# Substitutions in a minibinder against Colwelliaceae RcsF

Target, RcsF protein from Colwelliaceae: MKKILVTLSILSLYGCSTLSVDTNLGRHVDRAIRASVVEEFSHSEIFSMNARALGPVETDYCQLNISEPMPSKKSLHKTLKAETQFLGGNAIVYDECKTSTGYFDCKKYVRCRAIAYLVSYP

Starting binder, 64 residues: QPPFDEDDEEILYLQSRAFNDPEAYAAFREALAANGGSLDRKEMLDFFRRYFRENPEVLARALQ

This is the structural model for those sequences.
């Protein structure tokens, strides 16, 4: 379960249609819908709301080959929204994304962070 | 319009430092777990104030 499973898990993430359809297509669509229902706020906006922090969320990407495209900020933010919904949140406040070179074996590396929230609307 | 006061500025500053320090990041996650999985604004402010009062070196530490 160690090396082979990790390798297969990484490959499955890159070929997410295999994992996405391993149970049914409805779950894949549900994840996309969940990301779409997470509202974005600024730090100042969220502090004026009836909101509870559910925790930090983060996502990253390691480019191993310089010829491969980096994910867009929008794509990374969509992942953070999906993680927020998984925590039971309906709101997110992004932090800045940080990029670097030479991190481990990455040609380029990017990490984006956010705080997931649950906002109580009247 | 929503207010943005000195406490909000303090939360933003301390939160930014906590996100960039592995020890503080882990402590924030522990505080969430200890509080049933969530913190409101006042609870966040109270946690950050106490944490950085007890760990002043984290505020001075350069982010890796």
């Amino acid at each position: 379960m160690k090396k082979i499973l990790v390798t297969l898990s990484i490959l499955s993430l890159y070929g997410c249609s295999t994992l996405s359809v391993d149970t049914n297509l409805g779950r894949h669509v549900d994840r996309a819908i969940r990301a779409s229902v997470v509202e974005e706020f600024s730090h100042s906006e969220i502090f004026s709301m009836n909101a509870r922090a559910l925790g930090p969320v983060e996502t990253d990407y390691c480019q191993l080959n310089i010829s491969e495209p980096m994910p867009s900020k929008k794509s990374l933010h969509k992942t953070l929204k999906a993680e927020t919904q998984f925590l039971g949140g309906n709101a997110i406040v992004y932090d800045e994304c940080k990029t670097s070179t030479g991190y481990f074996d990455c040609k380029k590396y990017v990490r984006c962070r956010a705080i997931a929230y649950l906002v109580s609307y009247p | 319009q929503p207010p943005f006061d000195e406490d909000d500025e303090e939360i933003l500053y301390l939160q930014s430092r906590a996100f960039n320090d592995p020890e503080a990041y882990a402590a924030f996650r522990e505080a969430l777990a200890a509080n049933g999985g969530s913190l409101d604004r006042k609870e966040m402010l109270d946690f950050f104030r106490r944490y950085f009062r007890e760990n002043p070196e984290v505020l001075a530490r350069a982010l890796q």

The site comprised a target helix carrying H43 and F47, a strand running through R52, A53 and P56, and further strand residues including D95, R113 and I115. The binder was modelled against it with three helices and the loop preceding helix 3.

All structures were computed, and every effect reported here came from a model's assessment of the interface rather than from measurement. Substitutions always refer to the binder. Each mutant was compared with the parent sequence, meaning the best design up to that point.

## R41N

R41N lowered predicted affinity. In the parent sequence, R41 in helix 3 lay against target F47. Asparagine is shorter and uncharged, with less surface to offer an aromatic ring, but the mutant could not be placed reliably, so its contacts were unknown. It was not kept.

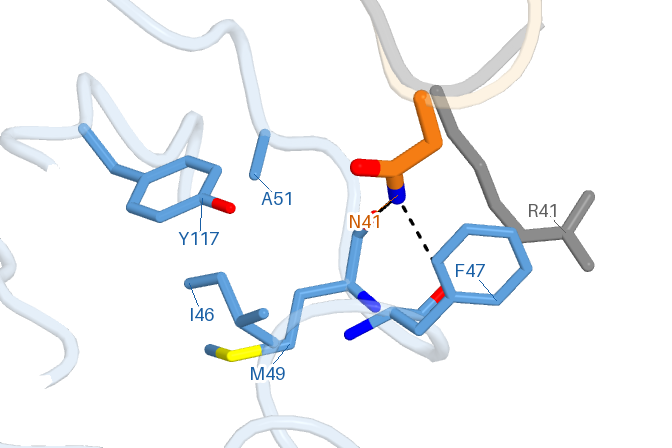
R41N near target I46, F47 and M49, with the old side chain gray, the new one orange and target residues blue. Each close-up shows one of several predicted models, with close polar atoms joined by dashes; the text counts only contacts that most of the models share.

## Q15N+L39Y

With Q15N+L39Y, computed binding went down. Q15 in helix 1 had touched target I115, while loop residue L39 had formed a backbone-to-backbone hydrogen bond with target A53. One side chain became shorter and the other bulkier. The model found no convincing arrangement, and neither change could be singled out.

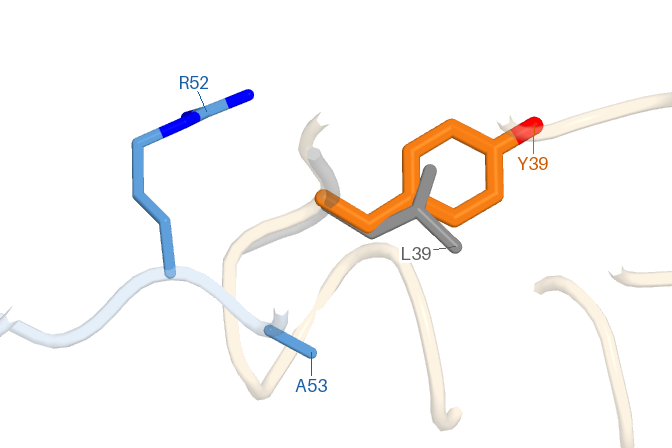
L39Y beside target R52 and A53, with the mutant overlaid on the parent's pose.

## F19Y

F19Y made the starting binder less likely to bind, by the model. F19 in helix 1 had contacted target P56, D95 and I115, and its backbone had hydrogen-bonded to target R113. The added hydroxyl may have been hard to accommodate in this particular arrangement, though the mutant's placement was too uncertain to tell.

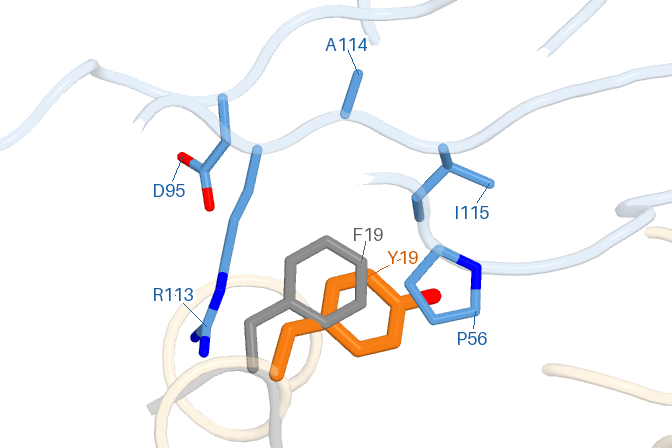
F19Y among target P56, D95, R113 and I115, overlaid on the parent's pose.

## P22D+S38E+R41N

Predicted affinity fell for P22D+S38E+R41N. P22 in helix 2 had no stable target contact, whereas loop residue S38 had packed against target R52 and formed hydrogen bonds to it, one through its backbone. The mutant added two acidic groups and removed the arginine beside target F47. No dependable complex emerged to separate these effects.

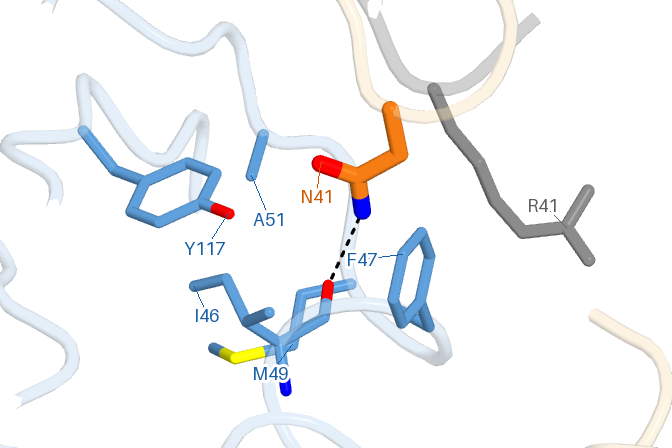
R41N in the triple mutant, near target I46, F47 and M49.

## S38E+R41N

S38E+R41N also sent computed binding down. Glutamate could in principle pair with target R52, but it is much longer than serine and lacks its hydroxyl. The binding mode was unresolved, and since R41N had already lowered the prediction alone, this mutant said little about S38E itself.

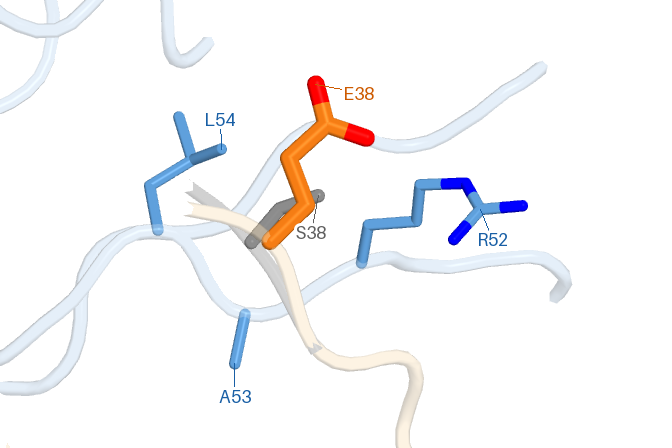
S38E next to target R52, A53 and L54.

## D8N

By the model, D8N was less likely to bind. D8 in helix 1 had rested against target F47, and asparagine kept its size while removing its charge. With no salt bridge to lose at the interface and no trustworthy structure for the mutant, the contacts offered no explanation.

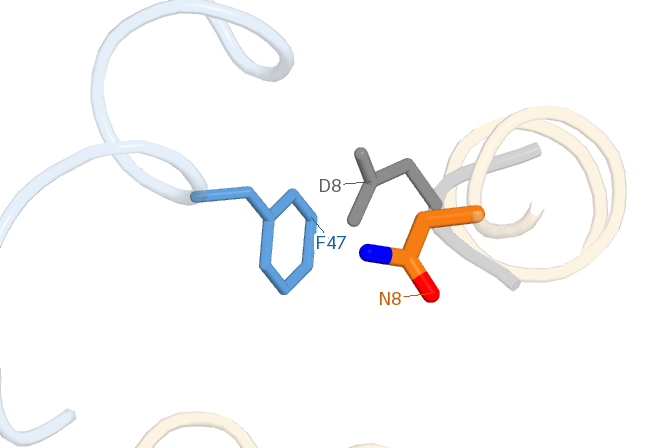
D8N beside target F47.

## Q15L

For Q15L, predicted affinity fell. Leucine might have been expected to suit target I115, the nonpolar neighbor of Q15, yet the model did not settle on a complex. Matching one hydrophobic side chain with another was apparently not enough here.

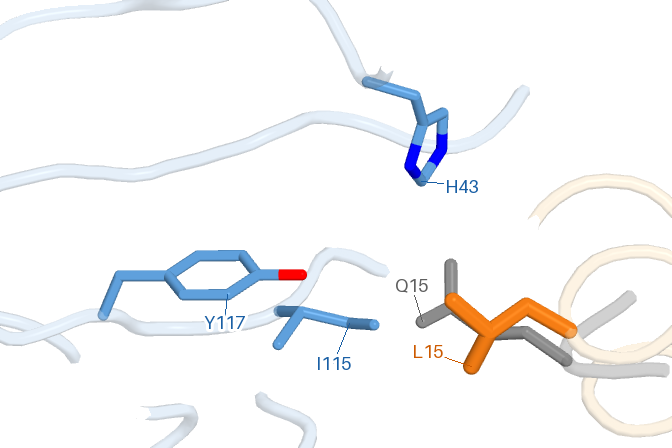
Q15L near target H43, I115 and Y117.

## L12N

Computed binding went down with L12N. L12 in helix 1 had packed against target H43. Asparagine offers less nonpolar surface and is less favorable in a helix, and either could have mattered, although the mutant's position was uncertain. The starting binder remained the parent sequence.

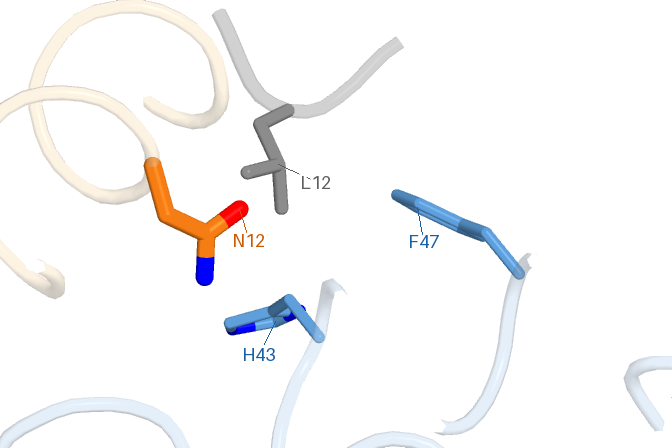
L12N near target H43 and F47, overlaid on the parent's pose.

## P22D+R41N

P22D+R41N raised predicted affinity and became the parent sequence. Where proline had made no lasting contact, D22 formed salt bridges with target R111 and R113. N41 stayed against target F47 and added hydrogen bonds to the backbone of target I46, F47 and M49, a job well suited to a short amide. The binder's S16 and N20 gained packing against target H43 and K98, respectively, while its F4, I11 and L12 lost earlier contacts with the target helix.

Because R41N alone had lowered the prediction, P22D made the difference in this background, plausibly by anchoring helix 2 to the arginine pair. Whether it needed N41 was not tested. The earlier triple mutant differed from this one only by S38E, which marked that substitution as unfavorable.

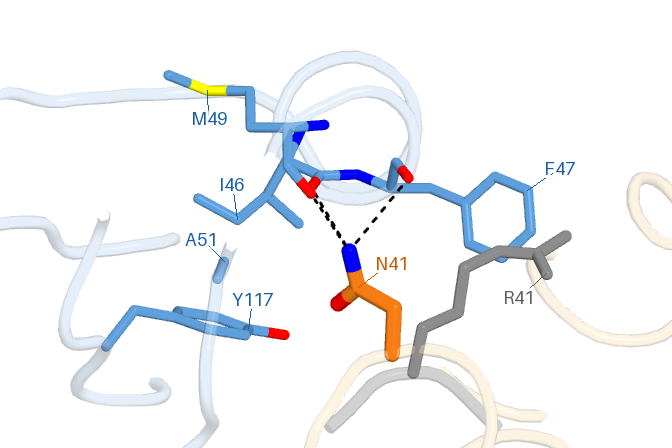
R41N in the double mutant, with target I46, F47, M49, A51 and Y117.

## Q15I

Q15I left the binder less likely to bind, by the model, and was dropped. In the new parent sequence, Q15 only grazed target Y117, and the isoleucine only grazed target F47. Such faint contacts did not account for the decline, but neither leucine nor isoleucine had improved on glutamine.

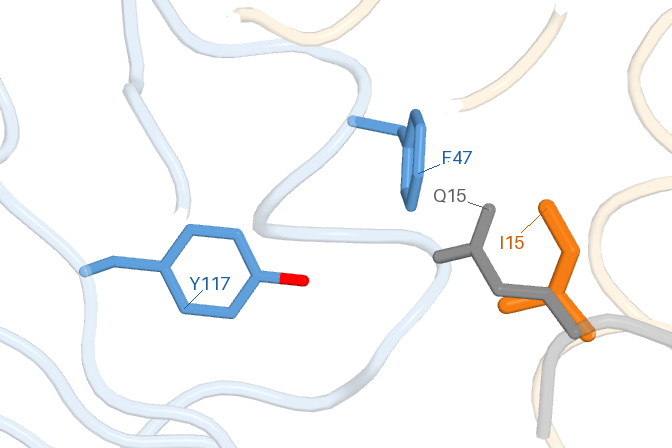
Q15I with target F47 and Y117.

## S38E+D40N+M44I

Computed binding went down sharply for S38E+D40N+M44I, which was discarded. S38 and D40 had both held target R52, the latter through a salt bridge, and M44 in helix 3 had packed against target A53. No reliable complex was obtained. Altering two partners of the same arginine was a plausible cause, though the three substitutions were not separated.

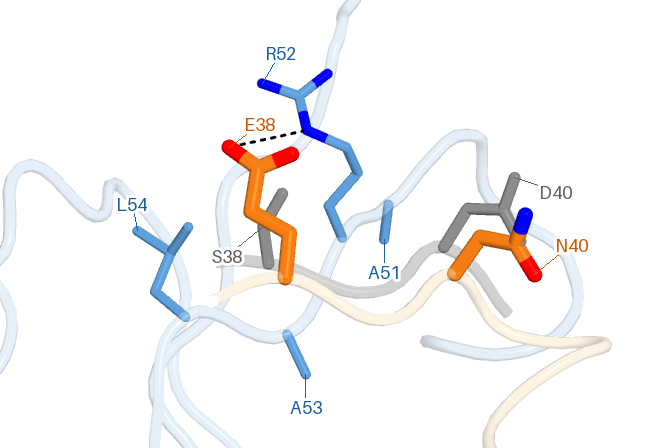
S38E and D40N around target A51, R52, A53 and L54.

## L39M

With L39M, predicted affinity rose, and the substitution was carried forward. Methionine, similar to leucine in size but unbranched, preserved the backbone hydrogen bond to target A53. Elsewhere, the binder's Y25 gained a hydrogen bond to the backbone of target V57, and its L32 lost contact with target L54. Since position 39 gained no contact of its own, the benefit may have come from a small adjustment in how the binder sat.

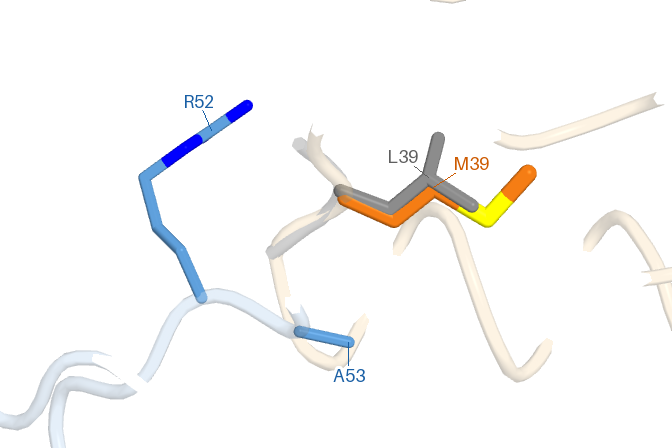
L39M alongside target R52 and A53.

## F28L+N35S+M39H

F28L+N35S+M39H was far less likely to bind, by the model. In helix 2, F28 had covered target P56 and I115, and N35 had only brushed target R52. The mutant could not be positioned with confidence. Losing the aromatic ring over a nonpolar patch, or placing polar histidine at the loop's backbone contact with target A53, could each have contributed. The parent sequence stayed unchanged.

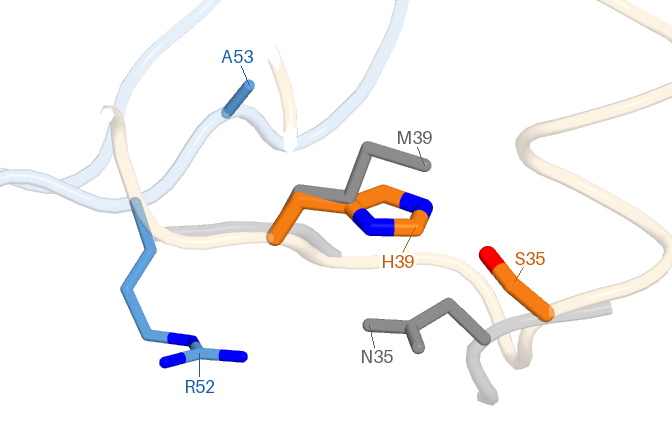
M39H and N35S near target R52 and A53.

## L12I+L32V+M44I

Computed binding went up for L12I+L32V+M44I, and all three substitutions entered the parent sequence. L12 had touched target S44 and F47, while I12 kept only F47. In helix 2, L32 had lain on target A53 and G55, and the smaller V32 lay on L54 and G55. Position 44 switched from target A53 to F47. The binder's Y25 exchanged its hydrogen bond to target V57 for packing against E58.

These compact, branched side chains may have fitted the exposed phenylalanine and the strand more closely, but none was tested alone.

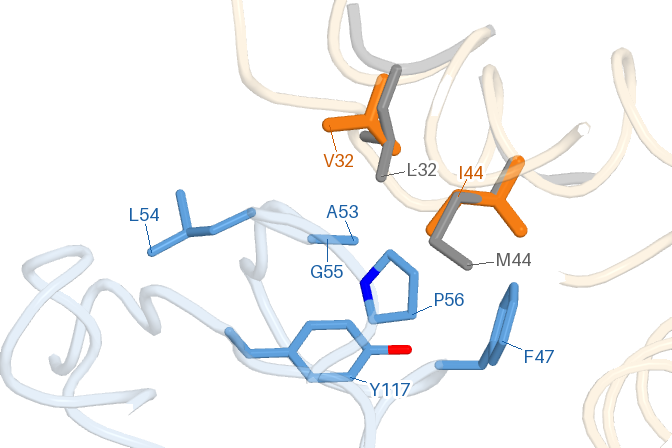
L32V and M44I with target F47, A53, L54, G55 and P56.

## V32M+M39Q

Predicted affinity fell steeply with V32M+M39Q, and the pair was not retained. V32 had fitted against target L54 and G55, where a longer methionine might crowd the strand. Glutamine made position 39 polar beside its backbone bond to target A53. The model gave no firm structure with which to distinguish these possibilities.

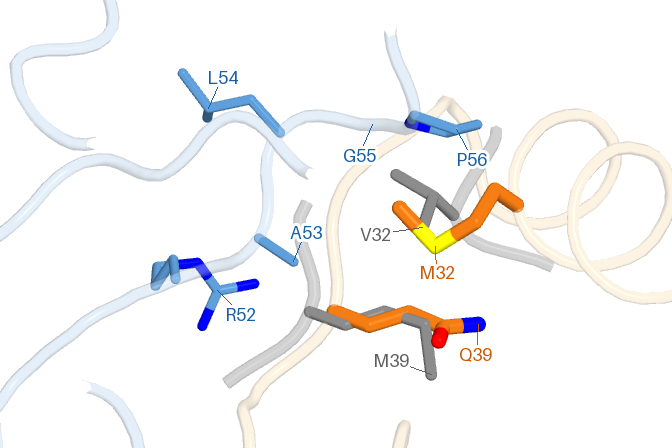
V32M and M39Q along target R52 through P56.

## F19Y

In this parent sequence, F19Y made the binder more likely to bind, by the model, and it was kept. F19 now packed against target H43, D95 and I115. Y19 retained H43 and I115 but lost the D95 contact and the backbone hydrogen bond to target R113. The binder's neighboring N20 gained packing against target E96 and a hydrogen bond to its backbone.

The hydroxyl had no evident partner, so the gain may have come through N20. The same substitution had lowered the prediction in the starting binder, showing that its effect depended on the surrounding sequence.

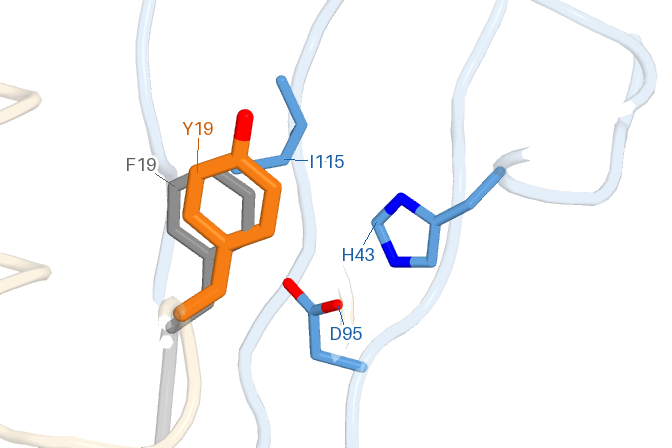
F19Y with target H43, D95 and I115.

## S38E+D40N+L45F

S38E+D40N+L45F produced a large drop in computed binding and was set aside. E38 did form a salt bridge with target R52, but the hydrogen bonds made by S38 disappeared. N40 lost the salt bridge of D40 and only skimmed target A51 and R52, and the binder's E43 lost its bridge to R52 as well.

In helix 3, L45 had packed against target F47, which the larger F45 scarcely reached. The binder's Q15 and I44 also left that ring, although I12 gained target H43. One new ion pair apparently could not compensate for losses around both target R52 and F47.

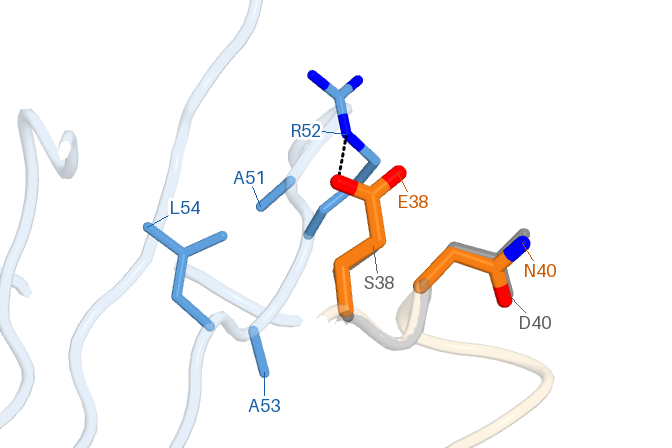
S38E and D40N beside target A51, R52, A53 and L54.

## I12L+R29E+L45A

For I12L+R29E+L45A, predicted affinity fell a long way. L12 still touched target F47, and E29 in helix 2 still touched target P56, but A45 no longer reached the target. The binder's Q15 lost target F47, and N20 lost its hydrogen bond to target E96. Y19 shifted from target H43 toward P56 and R113, adding a hydrogen bond to the backbone of A114.

Thinner packing around target F47 may have contributed, as may reversing the charge at position 29 not far from target E58. None of the three was kept.

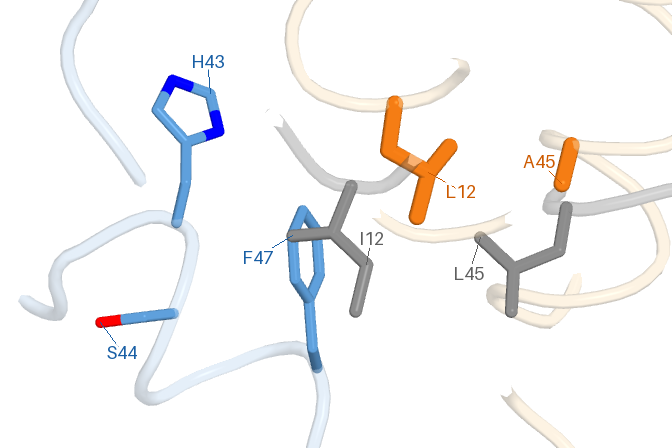
I12L and L45A near target H43, S44 and F47.

## The resulting design

The best design carried L12I+F19Y+P22D+L32V+L39M+R41N+M44I. Its predicted affinity was far above that of the starting binder, and its interface was modelled with confidence.

Final sequence: QPPFDEDDEEIIYLQSRAYNDDEAYAAFREAVAANGGSMDNKEILDFFRRYFRENPEVLARALQ

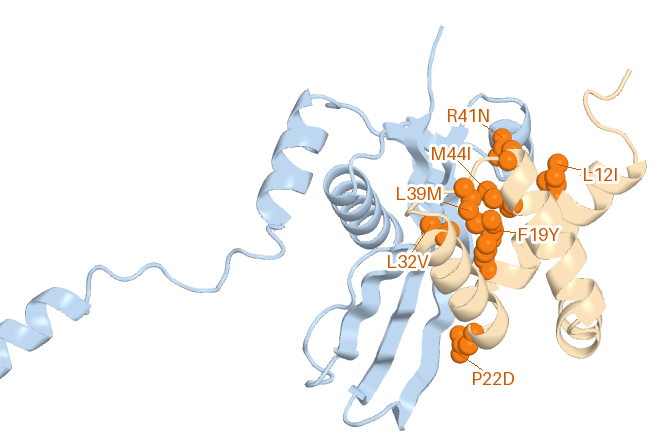
The whole final complex, with the target pale blue, the binder pale orange and side chains differing from the start as orange spheres.

## What the predictions favored against RcsF

The predictions favored mostly nonpolar cover for target F47, supplied by the binder's F4, I12, I44 and L45 together with Q15. Beside these, the amide of N41 bonded to the target backbone at I46 and M49. Aromatic binder residues Y19, Y25 and F28 covered the surface spanning target H43, I115 and P56, and a small hydrophobic side chain at position 32 fitted target L54 and G55.

The target's arginines were best met by an aspartate at binder position 22 for R111 and R113, and by the binder's S38, D40 and E43 for R52. Methionine was preferred at position 39, whose backbone paired with target A53.

The predictions disfavored glutamate at 38, leucine or isoleucine at 15, and asparagine at 8 or 12. Neutralizing D40, resizing L45, and placing tyrosine, histidine or glutamine at 39 were also suspect, though seen only in combinations. N41 and Y19 were favored only once other substitutions were present, so each was best judged with its partners in place.